Binder mutations against a bacterial carrier domain

The target is a bacterial protein containing a carrier domain, and the sequence here may cover only that domain. Its site is a largely helical surface, where hydrophobic side chains are bordered by polar and charged ones.

Target sequence: MTDTNYRQDIRSFLENFIGEEDFADEDDIFELGLVSSLMAMQLVLYVEKTLAIRVESEDLDLDNFRSIARMDTFMRARSVSANG

The starting design is a 92-residue minibinder: NNGSEIVKRKKEDLLRGMSSLRRKLRSIISKSSNPDLIQLASGQLAELDKQYPKAASIEPKPENEEEVDSYAKKMKFAGGLLDREIEALAAS

Predicted complex (target, then binder):
């Protein structure tokens, strides 16, 4: 279907909260202190808006959102499902 | 009608939960001697104050039930993360 990579888009979105910071796509942005607890809502909303989906209760898990790489993996998996 | 009343109650529950969290954060800011915890609570209170008017603006109509439910789920998720972070800083 599509080989869409969301990493650049996710990084651009995160820069609205934290500015340009030097961190890798695999770095845990909560552990680094770049994003905090209630800001996780913004990450979930970003994913929902970008994919035109609802993130269900079983997918509301910090592990899905704690890095650019994990968000990208989650979004790519859901993008394939949304096309299905 | 029953559909509107259900959504109204769900919205009231959502806003009540958010108000309870606001009171908790304000209590931390006023009572804690831990500057990291105060800083966390202050930042989270600012975020909550951005979210509250968005939640309050959802009209309690049957067509908006999914929006209220979705908002409540996300708020519960984020609130749980916040509670864990508060506990971690309080223990340090």
């Amino acid at each position: 279907m599509t080989d869409t990579n969301y990493r650049q888009d996710i990084r651009s979105f995160l820069e609205n909260f934290i500015g340009e910071e030097d961190f890798a796509d695999e770095d845990d942005i909560f552990e680094l202190g770049l994003v905090s607890s209630l800001m996780a809502m913004q990450l979930v909303l970003y994913v929902e808006k970008t994919l035109a989906i609802r993130v269900e209760s079983e997918d509301l898990d910090l592990d899905n959102f704690r890095s650019i790489a994990r968000m990208d993996t989650f979004m790519r998996a859901r993008s394939v499902s949304a096309n299905g | 009608n029953n559909g509107s009343e259900i959504v109204k109650r769900k919205k009231e529950d959502l806003l009540r939960g958010m108000s309870s969290l606001r009171r908790k954060l304000r209590s931390i800011i006023s009572k804690s001697s831990n500057p990291d915890l105060i800083q966390l609570a202050s930042g989270q209170l600012a975020e909550l104050d951005k979210q509250y008017p968005k939640a309050a603006s959802i009209e309690p109509k049957p067509e908006n039930e999914e929006e209220v439910d979705s908002y409540a789920k996300k708020m519960k998720f984020a609130g749980g993360l916040l509670d864990r972070e508060i506990e971690a800083l309080a223990a340090s």

The binder's second and third helices lie across target L38, M41, V44 and L62, with the target's S36 and S37 at one edge and E48 and R54 at another. All structures and binding outcomes here are computed, and none is measured. Each trial mutates the best design so far and is compared with it.

The first trial is E67->H/K73->N. Binder E67 only grazes target R54, and K73 brushes target E56, S57 and L60. Predicted affinity is essentially unchanged, so the starting design stays. Both replacements remain peripheral, while binder Q51 picks up target M41. The original charges probably contribute little here.

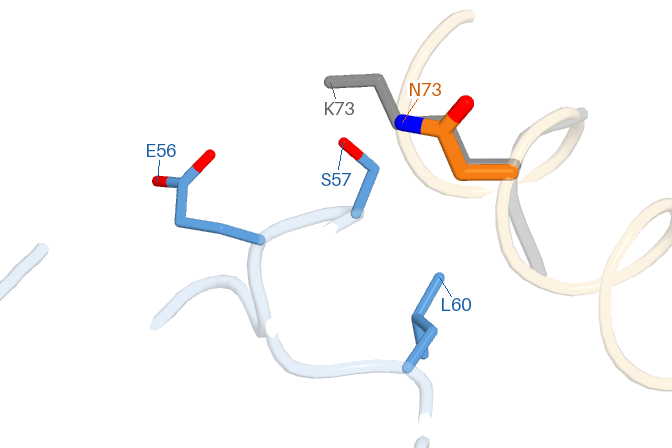
K73->N beside target E56, S57 and L60, with the old side chain gray, the new one orange and target residues blue. Here and below, any dashes link polar atoms that lie close in one sampled model; a bond that most other predictions lack is treated as absent in the text.

Next comes Q44->R/F77->I. Binder Q44 hydrogen bonds to target S36 and the L38 backbone, while F77 rests against target V44, L60, D61 and L62. The variant is expected to be a much weaker binder and is dropped. It has no reliable placement on the target. Isoleucine may underfill the ring's hydrophobic patch, or arginine may be too long for the glutamine's site.

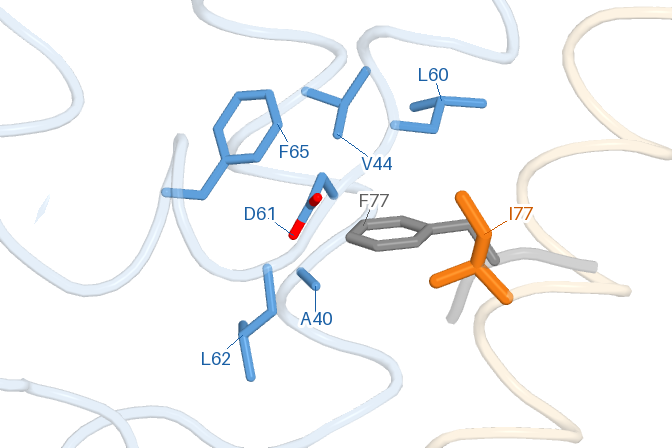
F77->I overlaid on the earlier pose, with target V44, L60, L62 and F65.

In L48->A/K74->N, binder L48 lightly touches target L38, whereas K74 runs along target M41, V44 and L45 and forms a salt bridge with E48. Predicted affinity decreases sharply, and the pair is discarded. The binding mode becomes uncertain. Asparagine lacks lysine's reach and charge, a plausible cause, although losing the leucine could also loosen the binder's fold.

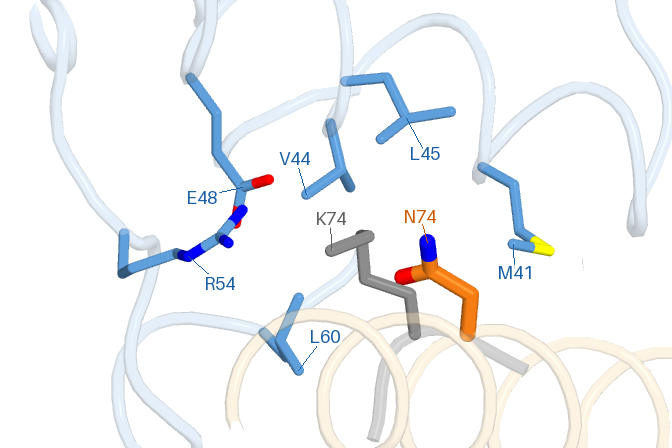
K74->N overlaid on the earlier pose, near target M41, V44, L45 and E48.

Q44->N/M75->F shortens the binder's amide beside target S36 and L38 and replaces a methionine lying against target M41. Predicted affinity increases, making this the best design so far. N44 hydrogen bonds to the backbone of target S37 and L38, F75 keeps the M41 contact, and binder F77 now also reaches target A40 and F65. The shorter amide and stiffer ring may seat the helices more closely, but their contributions cannot be separated.

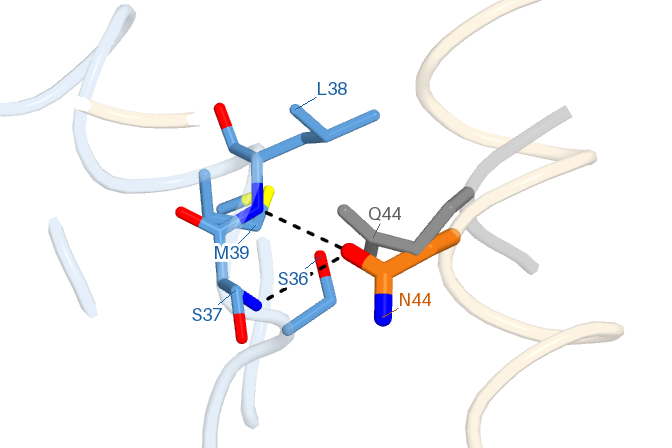
Q44->N with target S36, S37, L38 and M39.

The mutations E66->D/Y71->F alter the binder's salt bridge to target R54 and a ring that contacts target M41. Conservative as they look, the result is expected to be a far weaker binder and is not kept. No dependable complex emerges. Aspartate may fall short of R54, and it favors helices less than glutamate does; the missing tyrosine hydroxyl could also matter.

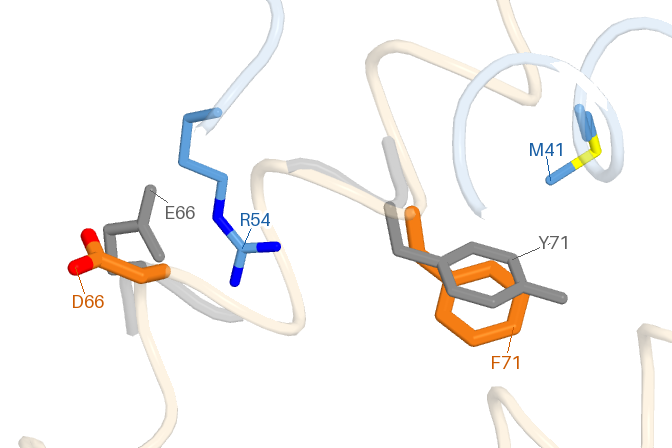
E66->D/Y71->F overlaid on the earlier pose, with target M41 and R54.

N44->Y/K74->F puts aromatic rings in place of the binder's amide at the target S37–L38 backbone and its lysine paired with target E48. Predicted affinity decreases greatly, and neither is retained. The binder's position is unresolved. Phenylalanine cannot form the salt bridge, and tyrosine is probably too bulky to reproduce the amide's hydrogen bonds.

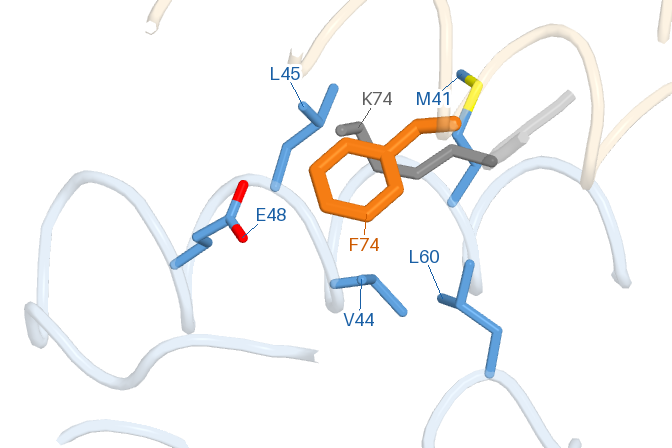
K74->F among target M41, V44, L45, E48 and L60.

With N44->T/E67->D, the same backbone-bonding asparagine changes along with the binder glutamate that skims target R54. The model expects a much weaker binder, so the pair is set aside. There is no trustworthy arrangement to inspect. Since position 67 accepted histidine, suspicion falls on the shorter, branched threonine, though aspartate is not cleared.

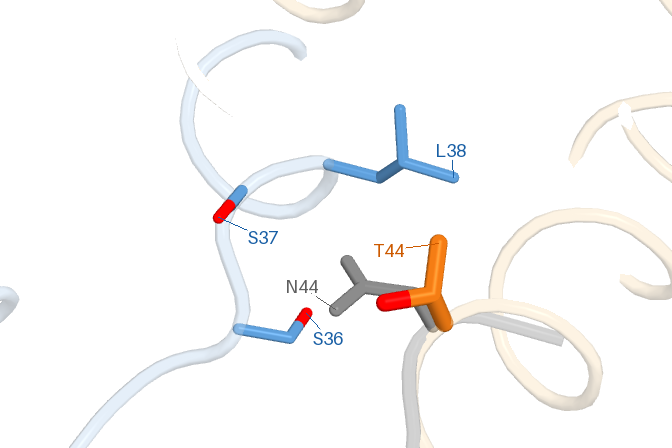
N44->T overlaid on the earlier pose, beside target S36, S37 and L38.

The trial E47->Y/F75->M replaces a binder glutamate that contacts target L38 and M39 and hydrogen bonds to Q42, and restores methionine against target M41. A large decrease in predicted affinity rules it out. Y47 keeps the glutamate's contacts and M75 still meets M41, but binder F77 loses target A40 and F65, and binder A78 loses M41. Those F77 contacts arrived with F75, which suggests that its ring supports the neighboring packing, although Y47 may share the blame.

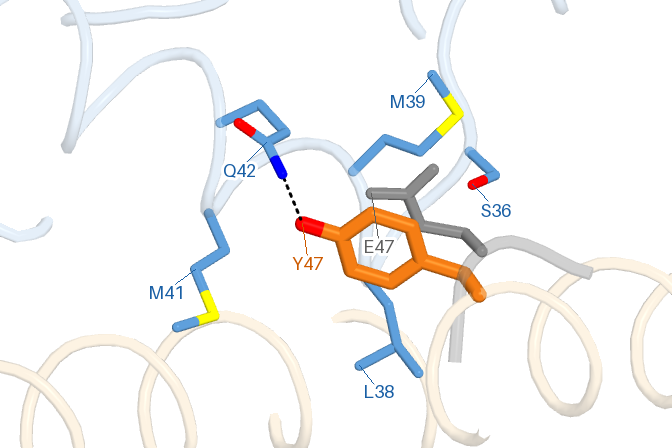
E47->Y with target L38, M39 and Q42.

L21->I/F75->W changes a leucine in the binder's first helix that touches target L38, plus the phenylalanine against target M41. This is expected to be a far weaker binder and goes no further. The model cannot place it with confidence. Tryptophan may be too large for the space, or isoleucine's branching may disturb the helix bundle.

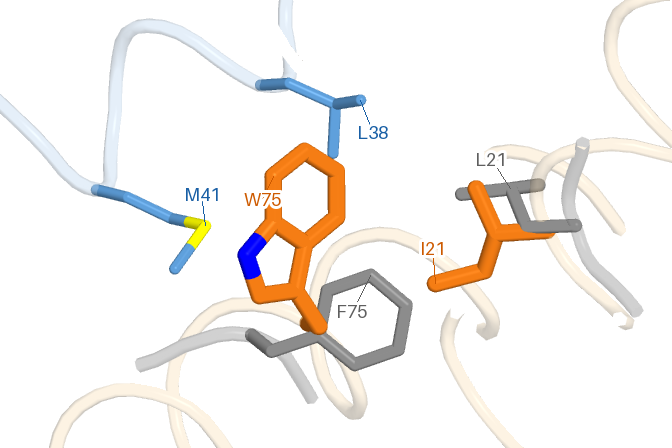
L21->I/F75->W overlaid on the earlier pose, with target L38 and M41.

In E66->Q/L81->W, the binder's glutamate is paired with target R54 and its leucine sits against target L62. Predicted affinity decreases steeply, and both mutations are dropped. W81 touches target L62 and R66, but the binder shifts: Q66 only grazes R54, and binder E47 loses its hydrogen bond to target Q42. Removing the charge may release one end of the helix while the large ring displaces the other.

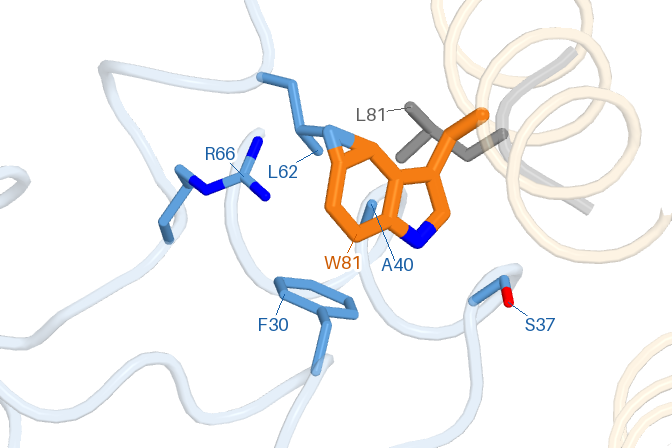
L81->W near target F30, L62 and R66.

N44->S/S70->F exchanges the binder's amide at target S37 and L38 and a small serine next to target R54. The expected result is a much weaker binder, which is not carried on. Its docking is ambiguous. Serine may not span the gap to the target backbone, and phenylalanine may crowd a charged edge.

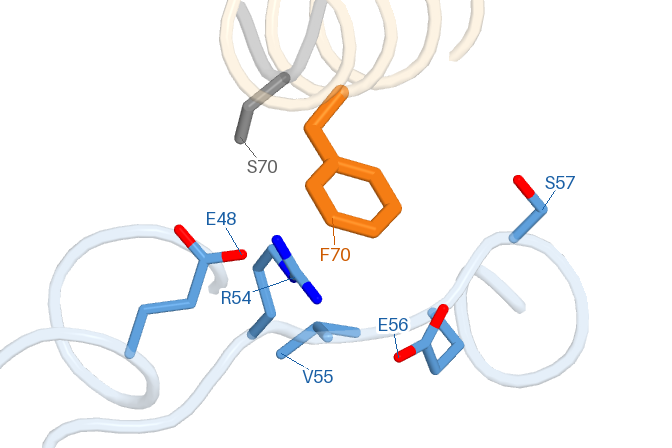
S70->F with target E48, R54, V55 and S57.

K73->R/K74->R replaces adjacent binder lysines, one skimming target S57 and L60, the other crossing target M41, V44 and L45 to E48. The variant is expected to be a stronger binder and becomes the best design so far. R73 now makes the salt bridge to target E48 and hydrogen bonds to the V55 backbone, despite lying against the like-charged R54. R74 keeps the hydrophobic contacts and bonds to the target M41 backbone, while binder S70 trades R54 for a hydrogen bond to E48. Arginine's reach and extra hydrogen bond donors probably make this network possible.

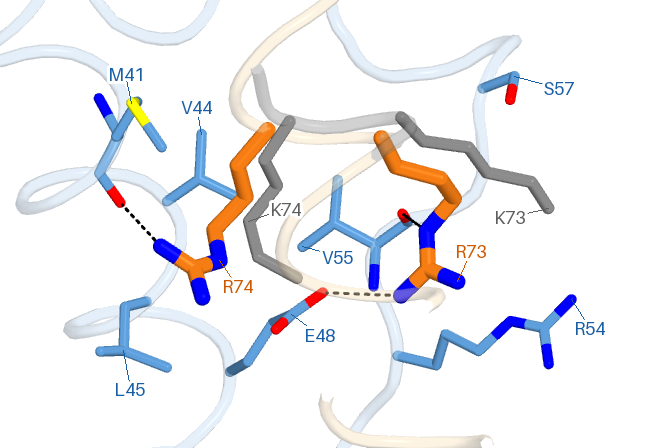
K73->R/K74->R with target M41, V44, L45, E48, R54 and V55.

S57->A/Y71->M involves a binder serine with no consistent target contact and the tyrosine against target M41. Predicted affinity increases, and both mutations join the best design so far. A57 stays clear of the target and M71 only brushes M41, so the contacts do not explain the gain. Better helix stability or internal packing is a possibility.

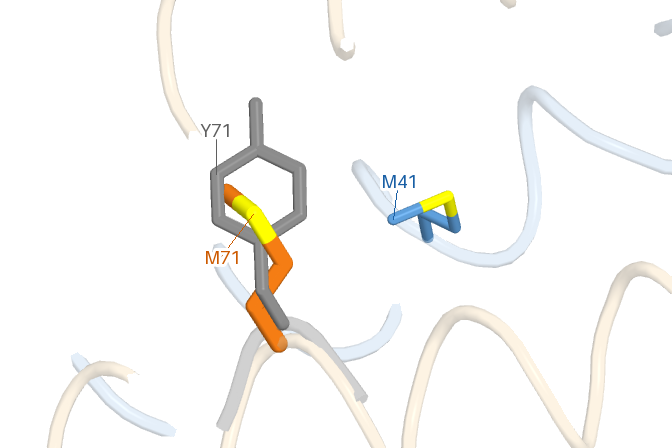
Y71->M beside target M41.

For G43->I/D69->E, binder G43 just reaches target S36, and D69 has no regular partner on the target. Predicted affinity decreases heavily, so the pair is rejected. No convincing binding mode remains. A branched side chain where glycine left room may obstruct the approach, though the glutamate's effect is unknown.

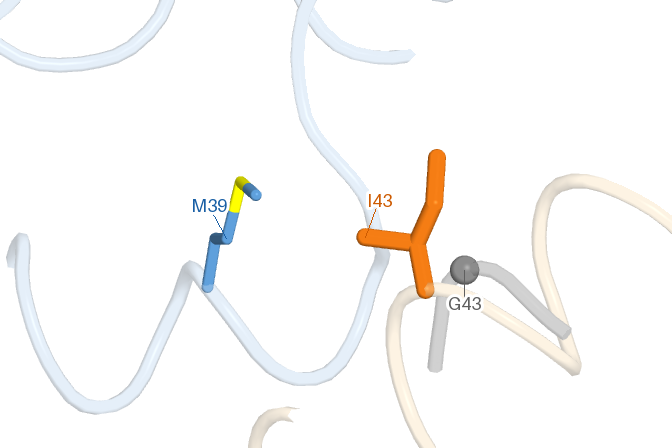
G43->I overlaid on the earlier pose, near target M39.

R73->F/A78->M replaces the binder arginine linking target E48 and V55, and an alanine against target L38. The variant is expected to be a far weaker binder and is left behind. F73 finds target V44, L60 and F65, and M78 meets target S37 and M41, but the binder moves and its N44 loses its backbone hydrogen bonds. The new hydrophobic contacts apparently fail to repay the lost polar ones.

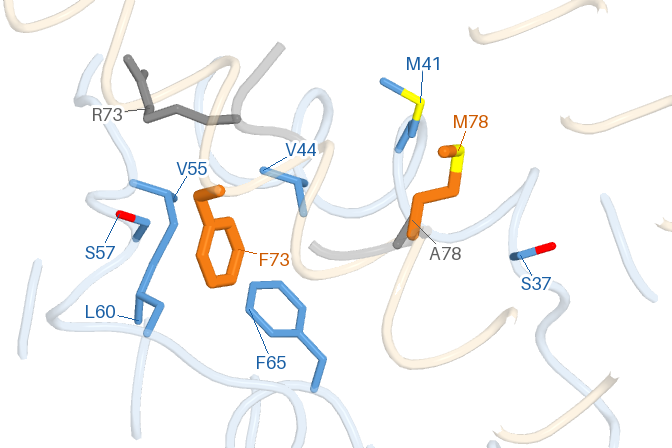
R73->F/A78->M with target S37, M41, V44, L60 and F65.

In M18->S/Q51->K, both binder residues face target M41, the methionine marginally and the glutamine more closely. Predicted affinity shows a large decrease, and neither mutation stays. The complex is too uncertain to read. Serine may leave a cavity in the binder, while lysine brings charge to a hydrophobic surface.

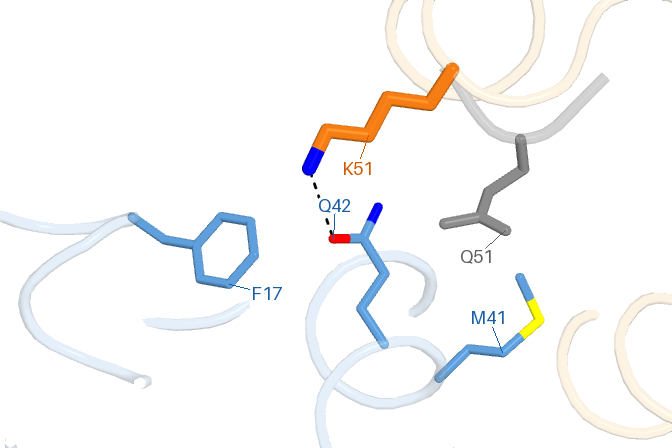
Q51->K near target F17, M41 and Q42.

E47->I/F77->R changes the binder glutamate bonded to target Q42 and the ring spanning target A40, V44, L60, L62 and F65. A much weaker binder is expected, and the pair is discarded. It finds no well-defined position. Burying arginine in that patch is probably costly, and isoleucine cannot make the hydrogen bond to Q42.

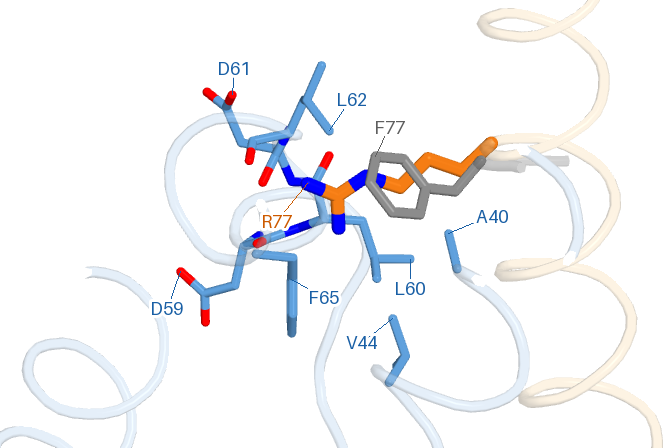
F77->R overlaid on the earlier pose, among target A40, V44, L60, L62 and F65.

The best design overall carries Q44->N/S57->A/Y71->M/K73->R/K74->R/M75->F and is expected to be a much stronger binder than the start. Its interface is modelled with confidence, with both new arginines paired to target E48.

Final sequence: NNGSEIVKRKKEDLLRGMSSLRRKLRSIISKSSNPDLIQLASGNLAELDKQYPKAAAIEPKPENEEEVDSMARRFKFAGGLLDREIEALAAS

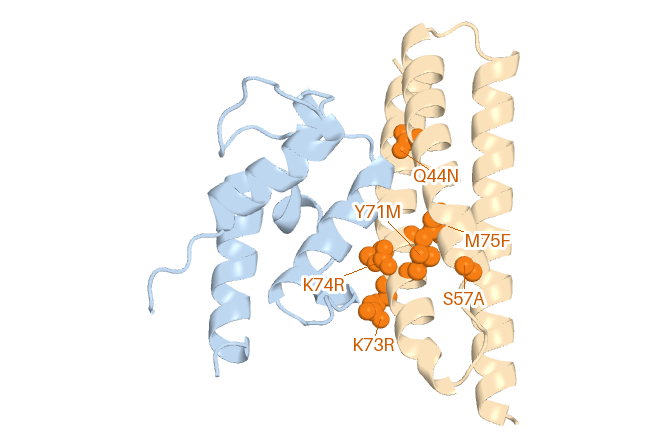
The final complex, target pale blue and binder pale orange, with side chains that differ from the start as orange spheres.

The predictions favor a closely fitted hydrophobic center. Binder F77 covers the target patch around V44, L60, L62 and F65, F75 meets target M41, and L81 meets target L62, while binder L21, L48, A78 and L82 surround target L38. At the edges, they favor a short amide at binder position 44 for the target S37–L38 backbone, glutamates at 47 and 66 for target Q42 and R54, and arginines at 73 and 74 for target E48.

Mutations always came in pairs, so individual preferences remain inferences. With that caution, the predictions argue against extra bulk at binder positions 43, 70, 78 and 81, tryptophan at 75, a smaller or charged residue at 77, and swapping the polar anchors for hydrophobic side chains.